# Minibinder substitutions against a Flavobacteriales HMA domain-containing protein

The target was an HMA domain-containing protein from Flavobacteriales.

Target sequence: MKRSIKIQNLKCGGCANTIIIQLSKLDGISEVTVNNETDEVSLNYNSEIEFESAKKKLSVLGYPMIGETNSLPKKAKSFVSCAVGRMSK

Starting binder sequence: SMEELRRLERAFLRVLHRALRRLEAIDERSPDALRVLRNILVDIRSDINRLLYELHQIGDEGNPRYRRFMSILEDARAFATELIREVDAQ

The predicted pose of the binder on its target:
Amino acid sequence: MKRSIKIQNLKCGGCANTIIIQLSKLDGISEVTVNNETDEVSLNYNSEIEFESAKKKLSVLGYPMIGETNSLPKKAKSFVSCAVGRMSK
Amino acid sequence: SMEELRRLERAFLRVLHRALRRLEAIDERSPDALRVLRNILVDIRSDINRLLYELHQIGDEGNPRYRRFMSILEDARAFATELIREVDAQ
């Protein structure tokens, strides 16, 4: 099954790298891609339970879905995660 | 030198990983969450200012890797500054 979701706090390609790495570690999640122009994360998933786990992981990483609470700590986490990703290149 | 540049890049990665661990430890339900966040952001900005000073001493403007790292640090400082303002506006 394949789905795309719109997220908040996506600033740069470094953020994309972090998201891809962290979501790909989850059971039943594969083919993770990020579109920086549309702020969308696309992935393949085996069940709705695993999709819900992916959404939760995005929120914990600081990239909540559009419509979810975007607290200041989440903004800070996404910023730091993006900078880490930029340093990896 | 390239070795000095790599040393500063590694130092910034340590700053970032420490910051991420501290941010992940914030309990957003705590009444102290914003104060803790502010302290983390101030510490990040202080570390960035120190790294920028050292990076300027290298002064290798012709090197794309140097320019890229300078840009990353400047962007990070600007973002930390803006987020501190948002915390203070709460």
């Amino acid at each position: 099954m394949k789905r795309s979701i719109k997220i908040q706090n996506l600033k740069c390609g470094g953020c994309a790298n972090t998201i891809i790495i962290q979501l790909s570690k989850l059971d039943g999640i594969s083919e993770v891609t990020v579109n920086n122009e549309t702020d969308e994360v696309s992935l393949n998933y085996n069940s709705e339970i695993e999709f819900e786990s992916a959404k939760k992981k995005l929120s914990v990483l600081g990239y909540p879905m559009i419509g979810e609470t975007n607290s200041l700590p989440k903004k800070a986490k996404s910023f730091v995660s993006c900078a880490v990703g930029r340093m990896s290149k | 030198s390239m070795e000095e540049l790599r040393r500063l890049e590694r130092a910034f990665l340590r700053v970032l990983h420490r910051a991420l661990r501290r941010l992940e430890a914030i309990d957003e339900r705590s009444p102290d969450a914003l104060r803790v966040l502010r302290n983390i952001l101030v510490d990040i900005r202080s570390d960035i200012n120190r790294l920028l000073y050292e990076l300027h001493q290298i002064g290798d403007e012709g090197n794309p890797r140097y320019r890229r790292f300078m840009s990353i640090l400047e962007d990070a400082r600007a973002f930390a500054t803006e987020l501190i303002r948002e915390v203070d506006a709460q």

Every structure and effect described here was predicted, and none came from a binding measurement.

## 1. L16W

In the starting design, the first lead, helix 1 residue L16 lay against target V80, A83 and V84. Replacing it with tryptophan brought a predicted loss. W16 kept those contacts and hydrogen-bonded to the V80 backbone, but binder A19 lost touch with V80. The larger ring may have crowded the neighbouring helices.

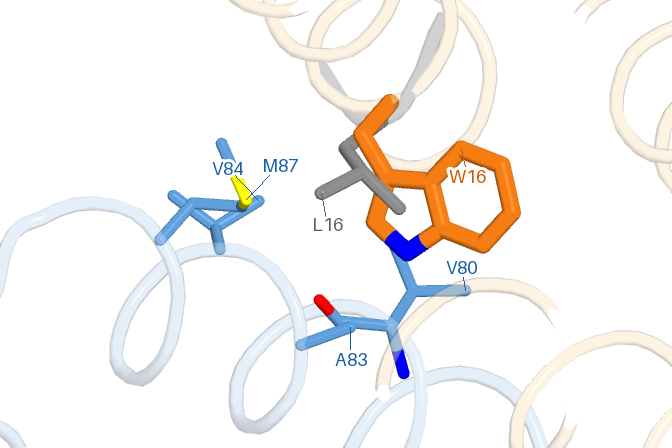
L16W is shown with target V80, A83, V84 and M87, with the old side chain gray, the new one orange and target residues blue. Here and below, any dashes link polar atoms that lie close in one sampled model; some don't hold up in repeat predictions, and the text doesn't count them.

## 2. V87I

Binder V87, on helix 3, only grazed target L72. With isoleucine there, the modelled interface was about as good as before. I87 still hardly reached L72, and binder A19 lost its contact with target V80. The position seemed too peripheral for one extra carbon to matter.

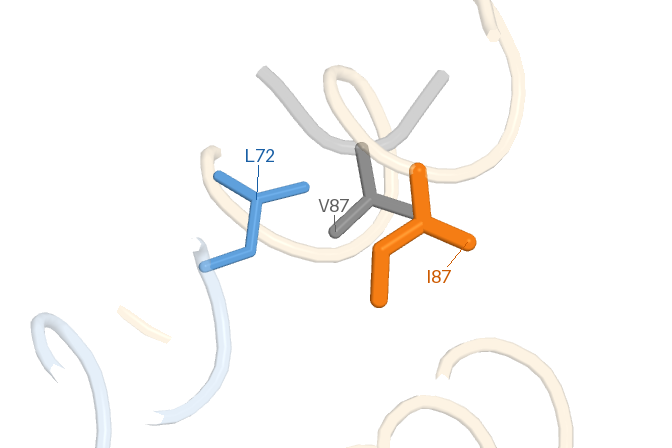
V87I is shown with target L72.

## 3. I26M/Q90S

This candidate altered two binder loop residues: I26, which skimmed target P73, and Q90, which rested on target L72. Neither gain nor loss was predicted. M26 settled against P73 and binder E28 gained a salt bridge to target K77, while S90 and binder L34 lost their packing against L72. These changes may have cancelled out.

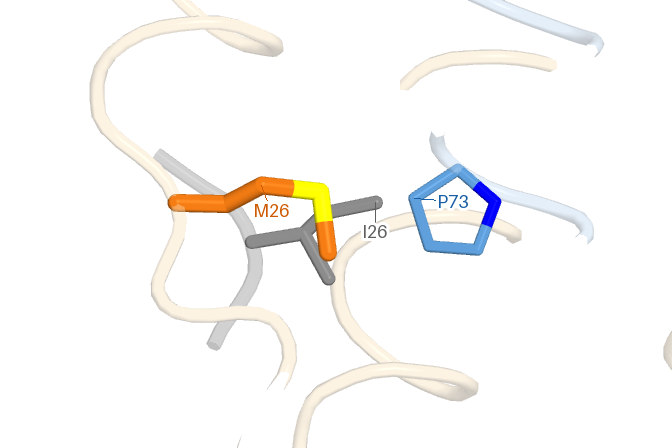
I26M is shown with target P73.

## 4. E28Q

Binder loop residue E28 hydrogen-bonded to target S71, touched P73 and formed a salt bridge with K74. Glutamine left the modelled interface level with the current lead. Q28 retained the S71 and P73 contacts without the salt bridge, suggesting that this charge pair contributed little.

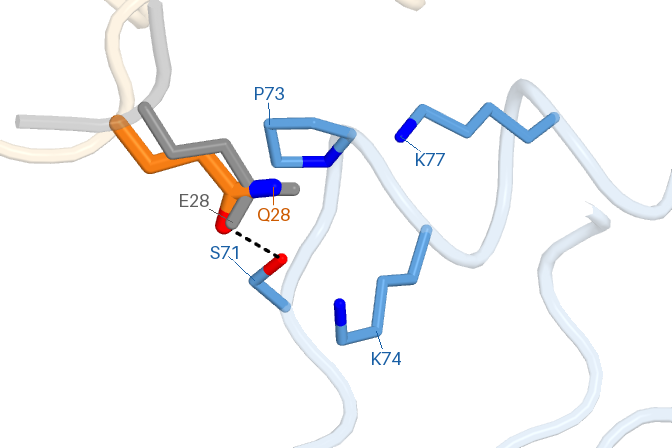
E28Q is shown with target S71, P73, K74 and K77.

## 5. A76M/F79M

Binder A76 and F79, both on helix 3, met the target's F79. Changing both to methionine made no appreciable predicted difference. Each kept that contact, and M76 also reached target V80 and A83. The contacts did not explain why the wider coverage failed to help.

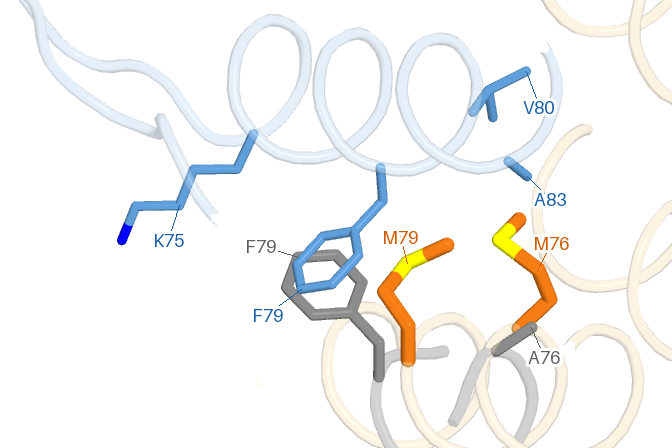
A76M/F79M is shown with target K75, F79, V80 and A83.

## 6. H17F/F69I

Binder H17 on helix 1 brushed target V84, while F69 on helix 3 leaned on target M87. The modelled interface held steady under the paired substitutions. F17 and binder L13 now engaged V84, but I69 scarcely reached M87, so packing gained at one site was probably offset at the other.

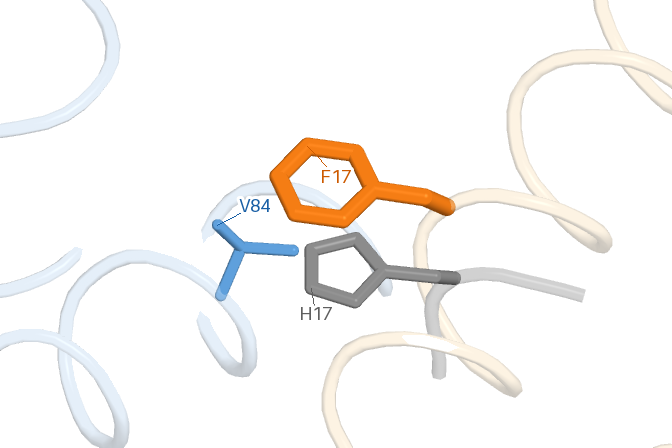
H17F is shown with target V84.

## 7. L23K/L83F

Binder L23 on helix 1 contacted target A76, K77 and V80, and binder L83 on helix 3 contacted target K75 and A76. The predicted loss for this candidate was large. The binder could not be placed reliably, so no new contacts could be read. A lysine near target K77 could have been repelled, or the phenylalanine could have been too bulky, but neither was tested alone.

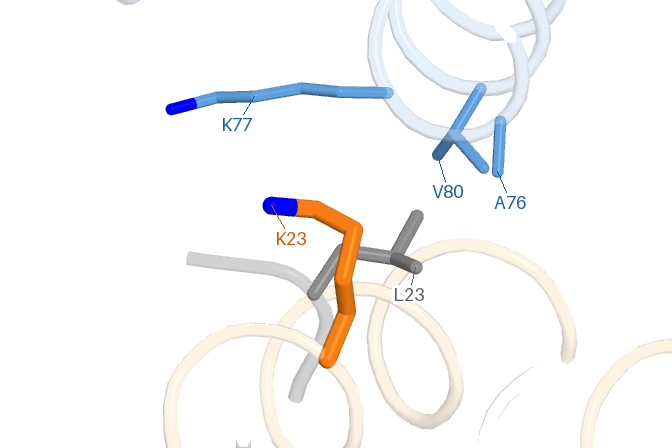
L23K is shown with target A76, K77 and V80.

## 8. E28V/L37Y

Binder E28 engaged target S71, P73 and K74, and L37 on binder helix 2 covered target L72 and P73. With both replaced, the modelled interface deteriorated. V28 kept only a faint contact with P73. Y37 retained the leucine's partners, adding target A76 and a hydrogen bond to the L72 backbone. Binder L23 and L34 lost target V80 and L72, respectively. Either the missing polar contacts or the tyrosine's bulk could have been responsible.

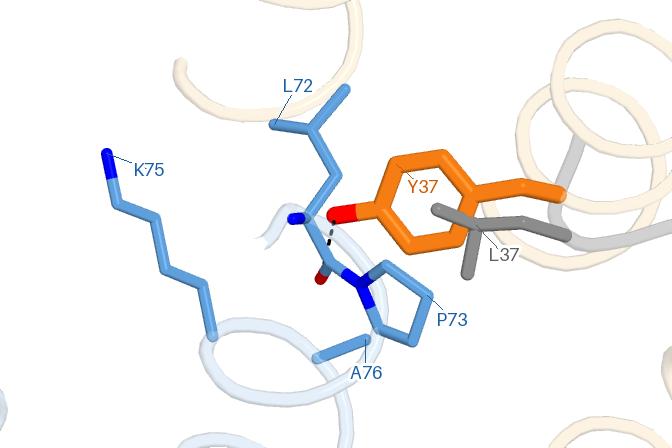
L37Y is shown with target L72, P73, K75 and A76.

## 9. F79E/A80F

On helix 3, binder F79 touched target F79, whereas binder A80 had no consistent partner. The pair produced a large predicted gain and became the current lead, so both substitutions were carried forward.

E79 still touched target F79, and the new F80 lay against target F79 and V80. Binder F12 gained target A83, binder L20 reached target K77, and binder E24 formed a salt bridge with that lysine. Binder L23, L34 and A76 lost target V80, L72 and F79, respectively. Moving the aromatic ring one position along plausibly aimed it better at the target's hydrophobic face, although neither substitution was isolated.

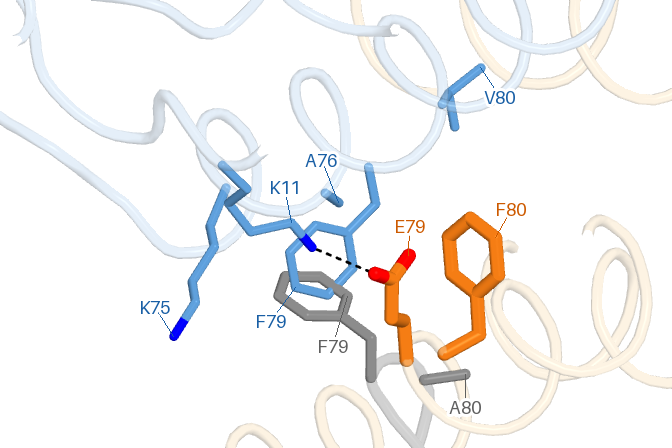
F79E/A80F is shown with target K11, K75, A76, F79 and V80.

## 10. F12Q

In the current lead, F12 on helix 1 spanned target A83 and M87. The modelled interface deteriorated sharply with glutamine in its place. Q12 held only M87, binder E9 lost that methionine, and the salt bridge from binder E24 to target K77 disappeared. A polar amide was probably a poor replacement for a broad ring on this nonpolar patch.

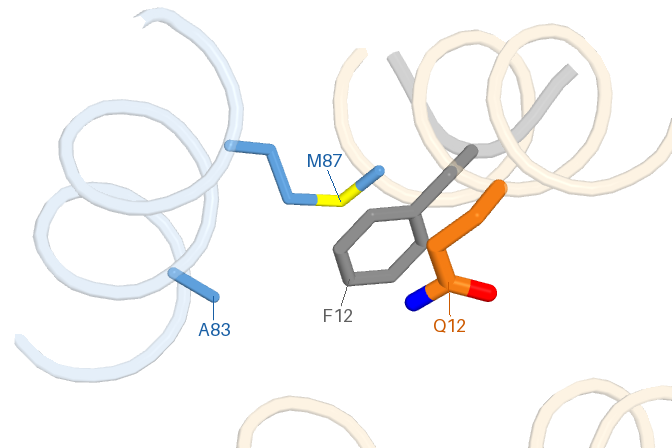
F12Q is shown with target A83 and M87.

## 11. E9Q/A19L

Binder helix 1 residues E9 and A19 touched target M87 and V80, respectively. Substituting both led to a predicted loss. Each kept its partner, but binder L20 and F80 lost V80, and binder E24 lost its salt bridge to target K77. The larger L19 may have displaced other side chains from V80, though an effect of E9Q could not be excluded.

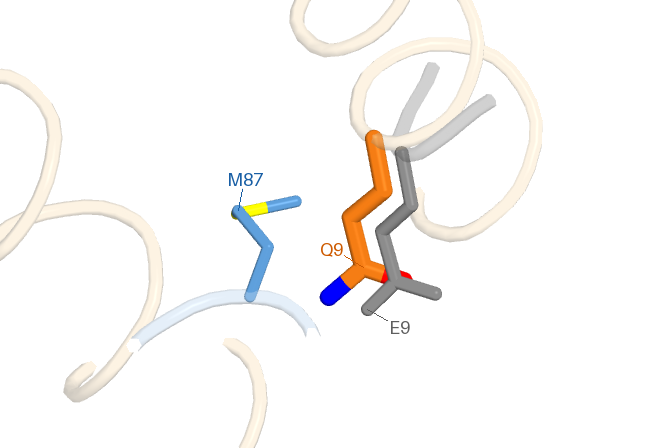
E9Q is shown with target M87.

## 12. L16W/L83I

Binder L16 sat against target V80, A83 and V84, and binder L83 against target K75, A76 and F79. A large predicted loss followed their replacement. W16 again added a hydrogen bond to the V80 backbone, while I83 no longer reached target F79.

Binder L23, L34 and A76 recovered the contacts lost in candidate 9, but binder L20 lost target K77, E24 its salt bridge, and Q90 target L72. This suggested a partial return to the earlier seating. L16W had been unfavorable alone, but the share due to L83I remained unknown.

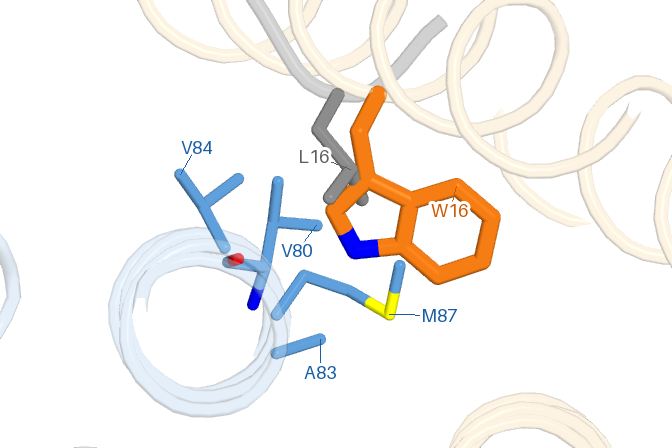
L16W is shown with target V80, A83, V84 and M87.

## 13. E24W

Binder E24, on helix 1, contacted target V60 and K77 and formed a salt bridge with the latter. Tryptophan made the modelled interface deteriorate greatly. W24 hydrogen-bonded to the V60 backbone and still touched K77, but the salt bridge and V60 packing were gone, as was binder L20's contact with K77. The indole may have been too large for this site.

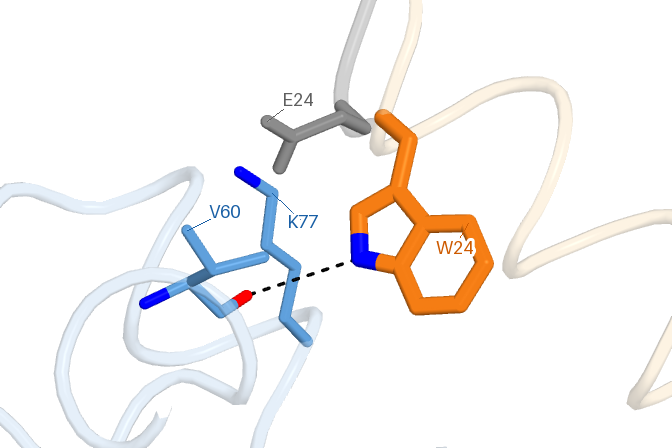
E24W is shown with target V60 and K77.

## 14. L13Y

Binder L13 on helix 1 rested against target M87. The tyrosine candidate showed no clear predicted gain or loss. Y13 preserved the contact and added a hydrogen bond to the M87 backbone. There was apparently room for a ring, and the new bond may merely have replaced one to water.

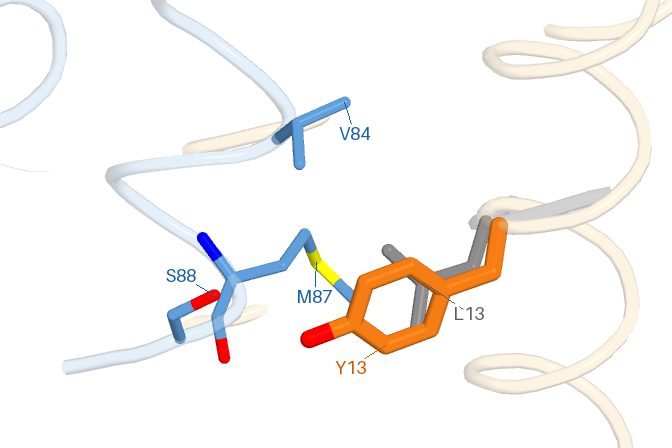
L13Y is shown with target V84, M87 and S88.

## 15. E24I

Isoleucine replaced binder E24, which touched target V60 and paired with target K77. The modelled interface improved, and this candidate became the current lead. I24 kept V60 but gave up K77, and binder L20 lost target V80. A compact hydrophobic side chain probably suited V60 better than glutamate or tryptophan did, and the missing salt bridge alone was unlikely to explain the E24W result.

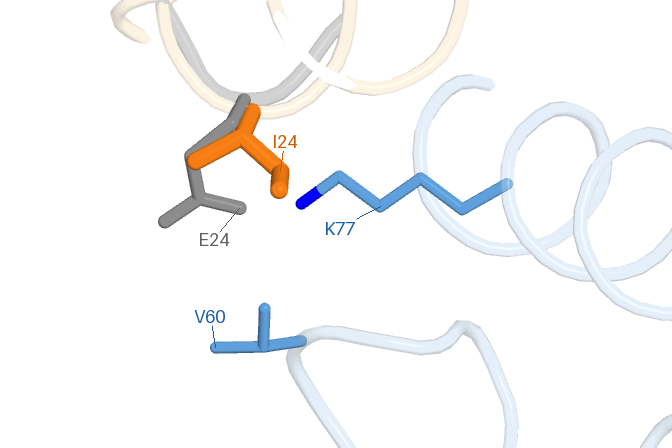
E24I is shown with target V60 and K77.

## 16. L20M

With I24 in place, binder L20 on helix 1 contacted only target K77. Methionine gave a predicted gain and was kept. M20 touched both K77 and target V80, probably because its longer, flexible side chain could span the two.

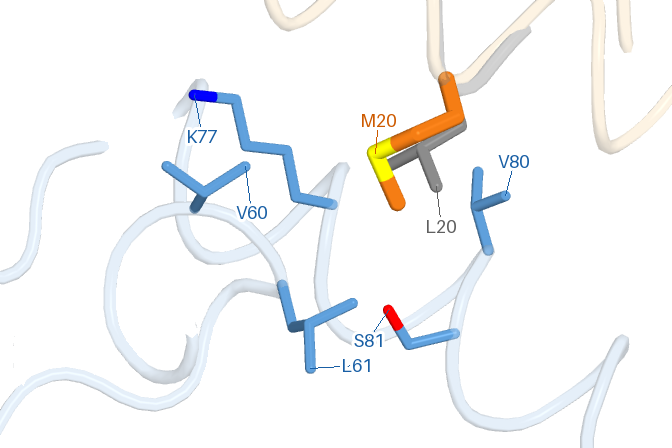
L20M is shown with target V60, L61, K77, V80 and S81.

## What the predictions favored

Candidate 16 was the best overall. It carried L20M/E24I/F79E/A80F and showed a large predicted gain over the start, with a confidently modelled interface.

Final binder sequence: SMEELRRLERAFLRVLHRAMRRLIAIDERSPDALRVLRNILVDIRSDINRLLYELHQIGDEGNPRYRRFMSILEDARAEFTELIREVDAQ

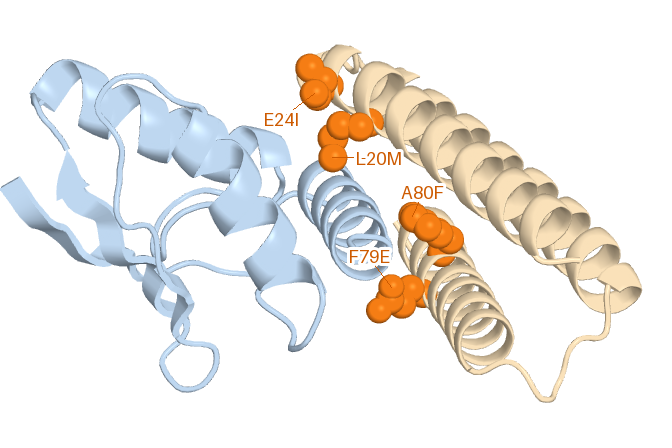
The whole final complex is shown with the target pale blue, the binder pale orange and the L20M/E24I/F79E/A80F side chains as orange spheres.

The predictions favored closely fitted hydrophobic side chains along the target helix from L72 to M87. On binder helix 1, this meant aromatic F12 against target A83 and M87, leucine at 16 against V80, A83 and V84, flexible M20 across K77 and V80, and compact I24 beside V60. On helix 3, binder F80 covered target F79 and V80. It was favored together with E79, which formed a salt bridge to target K11 in the final model. Binder L23 and L83 flanked target A76, and binder L37 covered target L72 and P73.

Polar contacts bordered this core. Binder E28 hydrogen-bonded to target S71, a role glutamine filled about equally well. Binder R68 and D75 engaged target R86, and binder E86 paired with target K75, though these positions were never varied.

The predictions argued against tryptophan at binder 16 or 24, glutamine at 12, and the pairs L23K/L83F, E28V/L37Y and E9Q/A19L. No candidate that added a backbone hydrogen bond through a bulky ring gave a predicted gain, so side-chain size and fit appeared to matter more than extra polar bonds.